# Nanobody binding to a DNA binding protein

Target, a DNA binding protein: MTNKKQQNKILLNIYAVLDRPANSFGTPIFLPNEAEAVRTFSRAVNAPNTILGLYPDDFVLCHLGTYDLLLGRFENLSLPKQILAARAVLNSVPVAPAPESEQGGETGEGVESND

Starting nanobody, numbered sequentially: QVQLVESVGGLVQPGDSLRLSCAASGPTFDNYIMAWFRQVPGKEREFVSHIYSSGSTRYADSVEGRFTISRDSAKRTVYLQMNTLAPEDTAAYYCAALDPNFFPRNIFENVVSWGQGTLVTVSS

Backbone model:
Amino acid sequence: MTNKKQQNKILLNIYAVLDRPANSFGTPIFLPNEAEAVRTFSRAVNAPNTILGLYPDDFVLCHLGTYDLLLGRFENLSLPKQILAARAVLNSVPVAPAPESEQGGETGEGVESND
Amino acid sequence: QVQLVESVGGLVQPGDSLRLSCAASGPTFDNYIMAWFRQVPGKEREFVSHIYSSGSTRYADSVEGRFTISRDSAKRTVYLQMNTLAPEDTAAYYCAALDPNFFPRNIFENVVSWGQGTLVTVSS
Repeated sequence: MTNKKQQNKILLNIYAVLDRPANSFGTPIFLPNEAEAVRTFSRAVNAPNTILGLYPDDFVLCHLGTYDLLLGRFENLSLPKQILAARAVLNSVPVAPAPESEQGGETGEGVESND
Repeated sequence: QVQLVESVGGLVQPGDSLRLSCAASGPTFDNYIMAWFRQVPGKEREFVSHIYSSGSTRYADSVEGRFTISRDSAKRTVYLQMNTLAPEDTAAYYCAALDPNFFPRNIFENVVSWGQGTLVTVSS
């Protein structure tokens, strides 16, 4: 009985982008680990005509805390942890340029599920 | 759902100024980043400027120093002051409301609502 709590944690990590000039964060995404967050951020930075790619010195990927999928409970860090700036991933993960917004390529299926 | 209506644009001479406005209706004007985009026929729609509810602003390099974005929460309106207009500024100008999602595949995926657009012509 006492071990159930330890065995039943299923956590996602909470990531958001800091816009330094605006001193504000964008909407968060929920991912299993930092490697996935860096990959998702790199894709957004290197896609054509994104704000992140147009102004790569302005944006920093941050870790905010965790979300427990079983309890529906957030556990924030005392301060956001800065991981890396958009400049650091610009052109480091080359992707074919995506065309216009009508691409229909919402690859954020993994992100949109928020699992 | 927020709805956006731009002011009438115009035909102006090089070096002139023009001010566009965009009135928002619907809920939660202060929750959005307000923005202007423009489109020359045959080209992709491009970013011009945006403004956070905090007043923080950003401009495309091609307009910085000439254009000024502002917003008025009481009137639920965003403005674009365009100074020193040149023929290359000729375009349809669109007001937009953006959510602050920085993980989309492109800038247009942040747009929750577009205005219908207004034509600005700078004679050559």

All structures here, and all gains, losses or neutral effects, are computed rather than measured.

## The flanks of CDR3

The first mutant is P100Q+R105L. The binder's Pro100 makes a backbone hydrogen bond with target Thr27, and Arg105 sits near the like-charged target Arg43. Per the model, the pair probably enhances recognition greatly, and it becomes the working design. Gln100 adds hydrogen bonds to target Ser24 and the Phe25 backbone, while Leu105 packs against target Arg43, Ala44 and Ala47. Added bonding and relieved repulsion may both contribute.

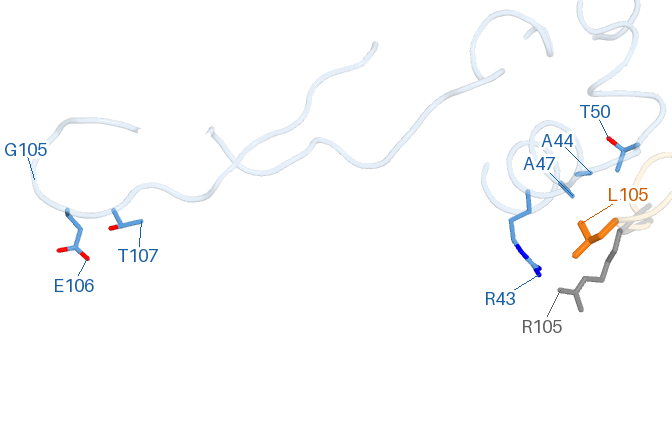
R105L beside target Arg43, Ala44 and Ala47, with the old side chain gray, the new one orange and target residues blue. In every panel, a dashed line is a polar contact in that particular model; only those that persist from model to model count as bonds in the text.

R58N+L105Y+F108E replaces that leucine, Phe108, which grazes target Asn49, and Arg58, which forms salt bridges with target Asp19 and Asp58. Compared with the working design, this mutant shows a large loss of predicted affinity and is dropped. No reliable pose emerges, though losing the salt bridges is a plausible cause.

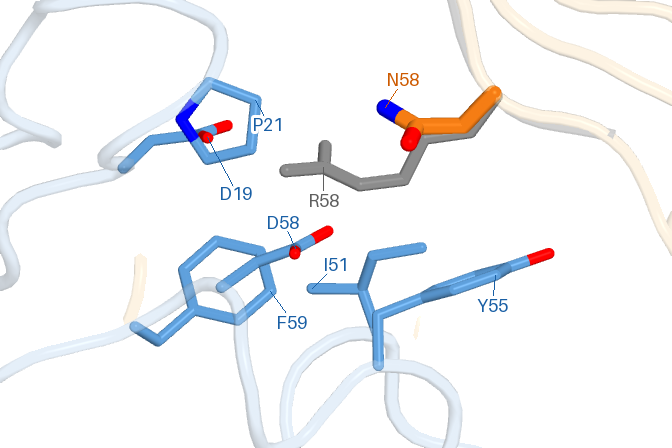
R58N, overlaid on the earlier pose, near target Asp19, Tyr55 and Asp58.

In N101D+I107A, the original Asn101 brushes target Thr27, and Ile107 packs and forms a backbone hydrogen bond with target Asn49. The mutant's modelled binding is much weaker than the working design's. Asp101 remains marginal, but Ala107 loses the bond and Leu105 leaves target Ala44 and Ala47, suggesting a loosened loop.

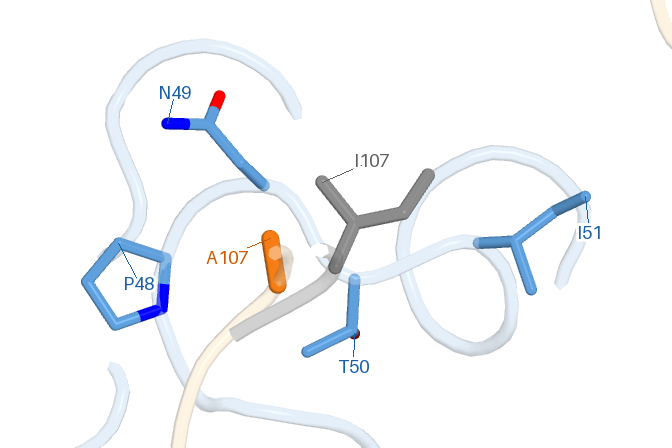
I107A beside target Asn49 and Ile51.

## CDR2 and the adjoining CDR3 contacts

Y52N+R58K+Y59I changes Arg58 and two tyrosines: Tyr52 hydrogen-bonds to target Asp19, and the Tyr59 backbone to target Tyr55. The model indicates that recognition is probably badly impaired. Asn52 and Ile59 hardly reach the target, and Lys58 bridges only to target Asp58. Keeping the positive charge seems insufficient when both links to target Asp19 go.

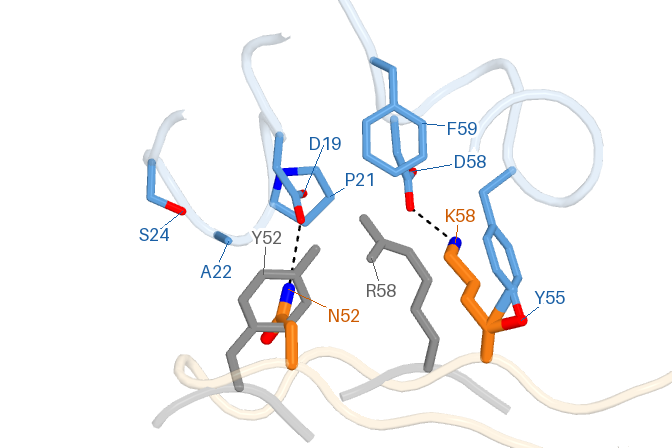
R58K and Y52N near target Asp19, Ala22 and Asp58.

Y59D+F102Y+I107V alters Tyr59, Ile107 and Phe102, which lies against target Val17, Gly26, Ile51, Leu52 and Phe59. Relative to the working design, predicted affinity falls steeply. Tyr102 and Val107 preserve their contacts, but Asp59 loses the bond to target Tyr55. That loss, or a hydroxyl in a nonpolar site, may be responsible.

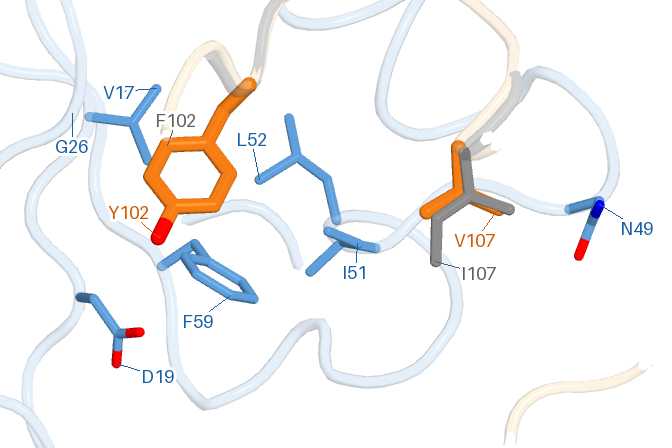
F102Y and I107V with target Val17, Asn49, Leu52 and Phe59.

Y52D+Y59L again replaces the tyrosines bonded to target Asp19 and Tyr55. Binding is computed to be far weaker than that of the working design. Both hydrogen bonds disappear, and Asp52 sits close to target Asp19, where like charges probably repel.

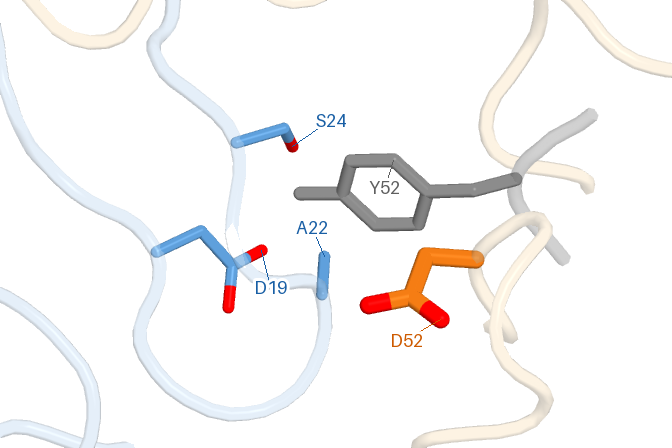
Y52D near target Asp19, Ala22 and Ser24.

## CDR3 along the target's sheet and helix

Q100R+N101D replaces Gln100, bonded to target Ser24, Phe25 and Thr27, and its lightly touching neighbor Asn101. Per the model, this probably impairs recognition. Arg100 retains most of the bonds and Asp101 stays peripheral. The framework's Phe47 leaves target Tyr55 and His50 leaves target Ile51, but the contacts offer no clear cause.

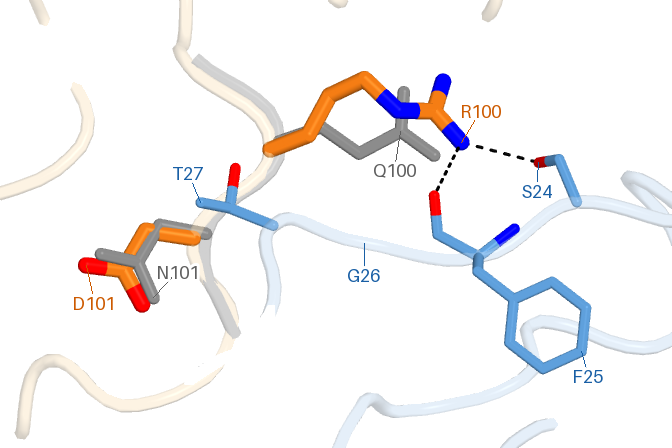
Q100R and N101D along target Ser24 to Thr27.

L105A+F108R trims the leucine resting on target Arg43, Ala44 and Ala47, and replaces the phenylalanine near target Asn49. Against the working design, the mutant shows a large predicted loss of affinity. Neither new residue holds a steady contact, and the pose shifts, bringing the framework against target Pro97 and Ala98. Leucine's bulk may help fix the orientation.

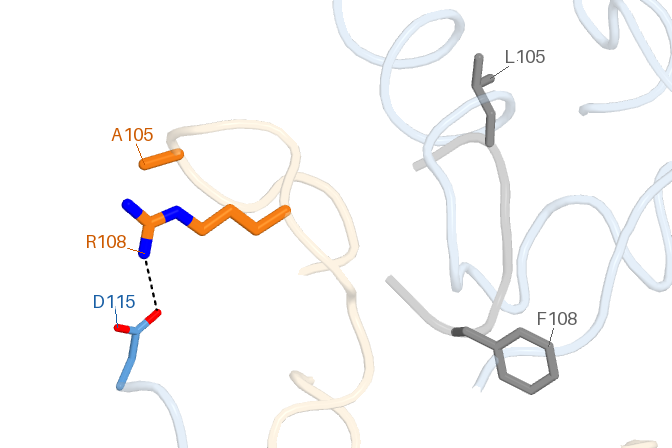
L105A and F108R, with the old binder overlaid on the new pose and target Asp115 drawn.

Next is S56A+F103W+P104A. Ser56 touches target Ala22, Phe103 packs on target Val17, Ile29 and Thr40, and Pro104 skims target Ala44 and Thr50. Predicted binding is stronger than the working design's, and all three substitutions are carried forward. The alanines keep the old contacts, while Trp103 also reaches target Tyr15, Ala16, Phe41 and Leu61 and hydrogen-bonds to the Thr27 backbone. The larger ring probably fills this pocket better, although its effect is not isolated.

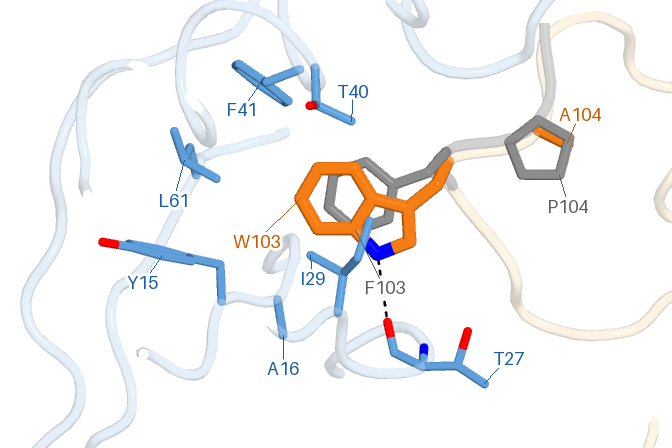
F103W and P104A with target Tyr15, Thr27, Ile29, Phe41 and Leu61.

A56Y+W103S enlarges the residue on target Ala22 and shrinks the one in that pocket. According to the model, recognition probably suffers severely. Tyr56 adds target Pro21, but Ser103 only grazes target Ile29 and Thr40. The emptied hydrophobic pocket is the likely cost.

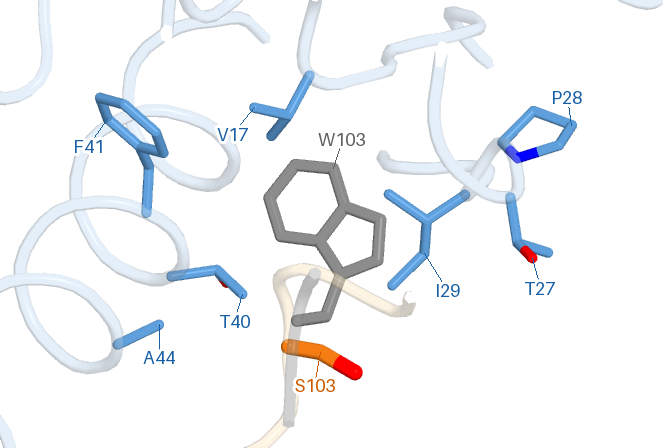
W103S among target Val17, Ile29, Thr40 and Phe41.

Q100P+W103F restores the starting residues at the target's Ser24–Thr27 stretch and in the pocket. Compared with the working design, predicted affinity drops. Pro100 loses the bonds to target Ser24 and Phe25. Phe103 retains most packing but loses target Tyr15 and the Thr27 bond, suggesting that polar contacts add to what shape provides.

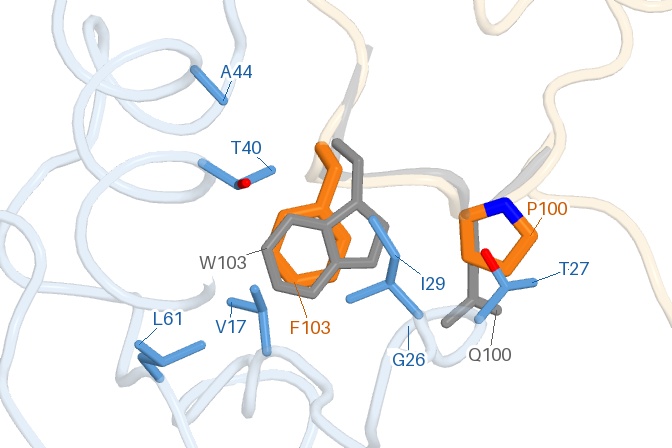
W103F and Q100P near target Val17, Thr27 and Ile29.

F102V+A104P+I107Y changes the ring between target Val17 and Phe59, the alanine near target Ala44, and the isoleucine bonded to target Asn49. Modelled binding is much weaker than the working design's, and no trustworthy pose is found. Proline occupied 104 in earlier well-defined complexes, so suspicion falls more on the other two substitutions.

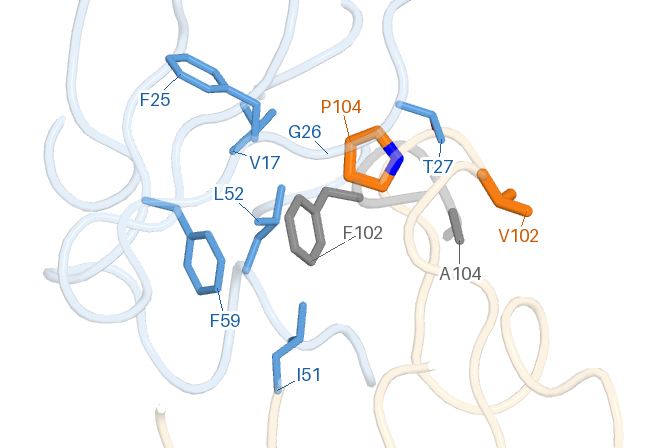
F102V and A104P, overlaid on the earlier pose, near target Val17, Leu52 and Phe59.

F102L+N106Q+F108L replaces the same ring, along with Asn106 and Phe108, both at the fringe of target Asn49. Per the model, recognition is probably greatly impaired. Leu102 no longer reaches target Ile51 or Leu52, Gln106 stays marginal, and Leu108 has no stable contact. Leucine may be too small to span the site.

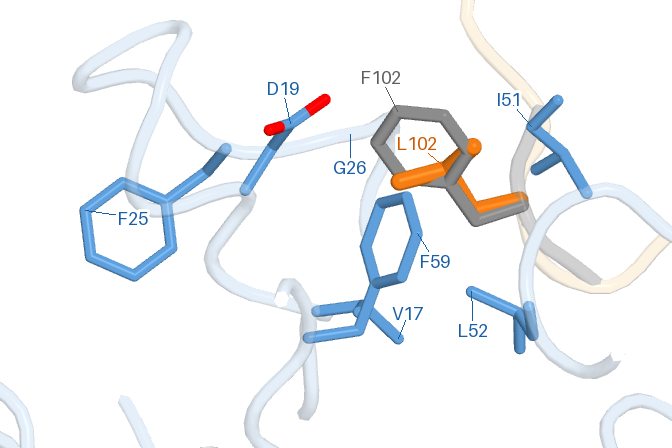
F102L among target Val17, Ile51, Leu52 and Phe59.

## The charged edges and their neighbors

Q100R+L105E replaces the glutamine bonded to target Ser24 and Phe25 and the leucine against target Arg43, Ala44 and Ala47. The mutant shows lower predicted affinity than the working design. Glu105 gains a salt bridge with target Arg43 but loses Ala44, and Arg100 loses the bond to target Phe25. An exposed ion pair may not repay those losses.

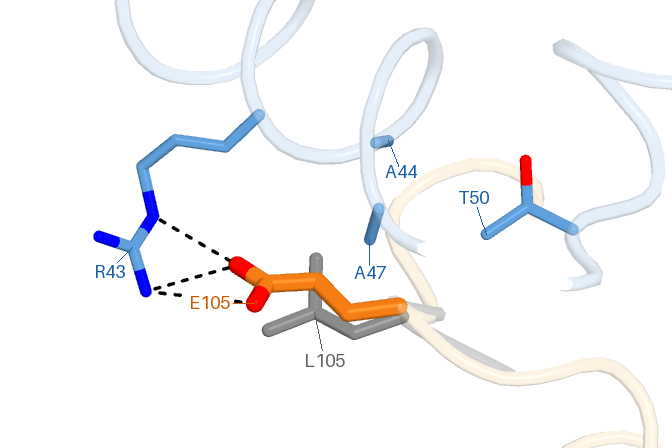
L105E beside target Arg43, Ala44 and Ala47.

R58W+F102M replaces the arginine bridging target Asp19 and Asp58 and the ring beside target Val17 and Gly26. Its computed binding is far weaker than the working design's. Trp58 packs on target Tyr55 and Asp58 without salt bridges, and Met102 misses target Gly26. Packing apparently cannot replace the charge, though methionine may share the blame.

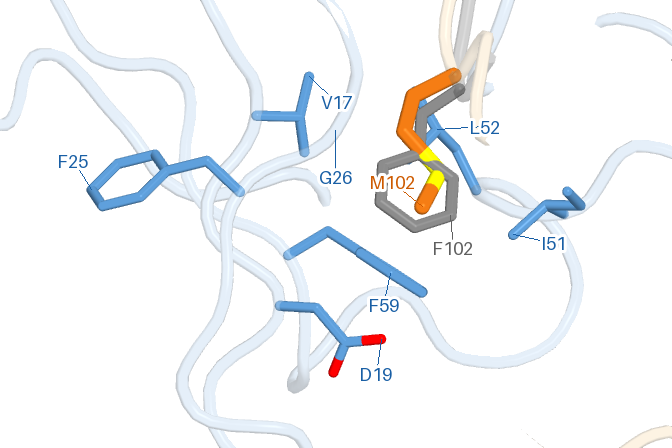
F102M with target Val17, Gly26, Leu52 and Phe59.

H50V+R58Y changes that arginine and His50, which rests on target Ile51. The model points to probably much poorer recognition. Val50 makes no lasting contact. Tyr58 hydrogen-bonds to target Asp19 and packs on target Tyr55 and Phe59, but a neutral hydroxyl is likely a poor substitute for the salt bridges.

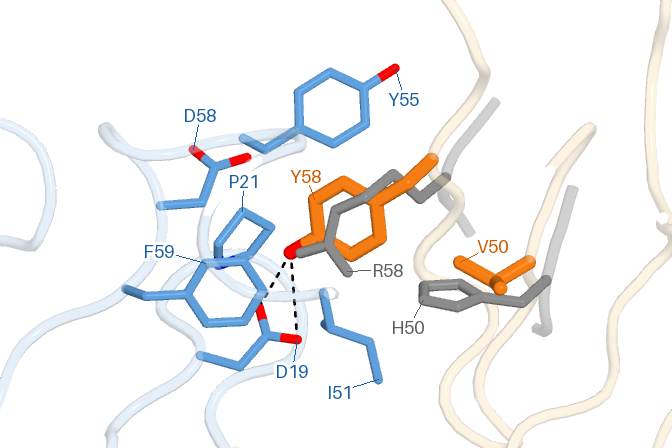
R58Y and H50V near target Asp19, Ile51, Tyr55 and Asp58.

A56M+Q100N+L105Y alters the residues facing target Ala22, Ser24 and Arg43, respectively. Relative to the working design, affinity is predicted to fall. Met56 adds target Pro21, but Asn100 loses the bonds to target Ser24 and Phe25, and Tyr105 contacts only target Arg43. Asparagine is probably too short, and tyrosine may fit the helix surface poorly.

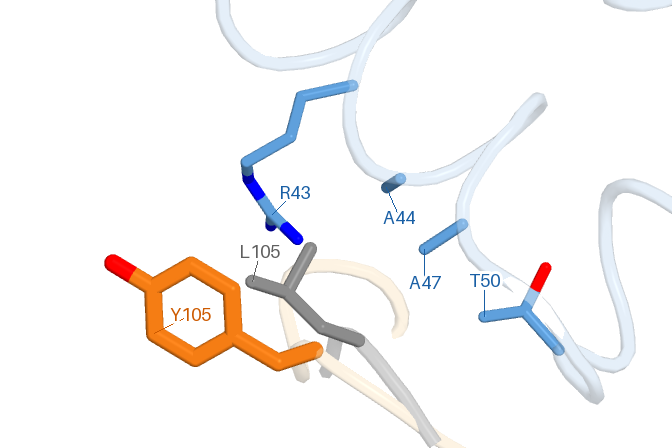
L105Y beside target Arg43, Ala44 and Ala47.

## What the target wants

The best design carries S56A+P100Q+F103W+P104A+R105L and is predicted to bind far better than the start, with a confidently modelled interface.

Final sequence: QVQLVESVGGLVQPGDSLRLSCAASGPTFDNYIMAWFRQVPGKEREFVSHIYSSGATRYADSVEGRFTISRDSAKRTVYLQMNTLAPEDTAAYYCAALDQNFWALNIFENVVSWGQGTLVTVSS

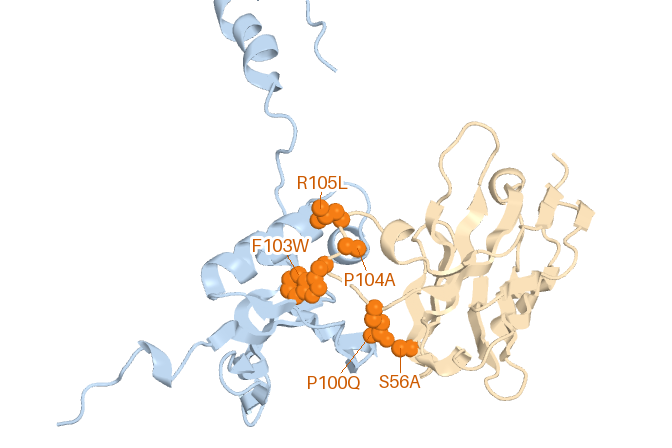
The final complex, with the target pale blue, the binder pale orange and side chains that differ from the start as orange spheres.

The predictions favor an aromatic core in CDR3: Phe102 spanning target Val17, Ile51, Leu52 and Phe59, and Trp103 filling the neighboring pocket while bonding to target Thr27. Beside it they favor a neutral polar Gln100, long enough to reach target Ser24 and Phe25, a compact hydrophobic Leu105 on the target's helix, and Ile107 holding its backbone to target Asn49.

In CDR2 they favor Arg58 between target Asp19 and Asp58, supported by His50, Tyr52 and Tyr59. Alanine is accommodated at binder positions 56 and 104.

The predictions argue against shrinking 102 or 103, replacing Arg58, or placing like charges beside target Asp19 or Arg43. Because every mutant combines substitutions, these preferences for individual positions remain inferences.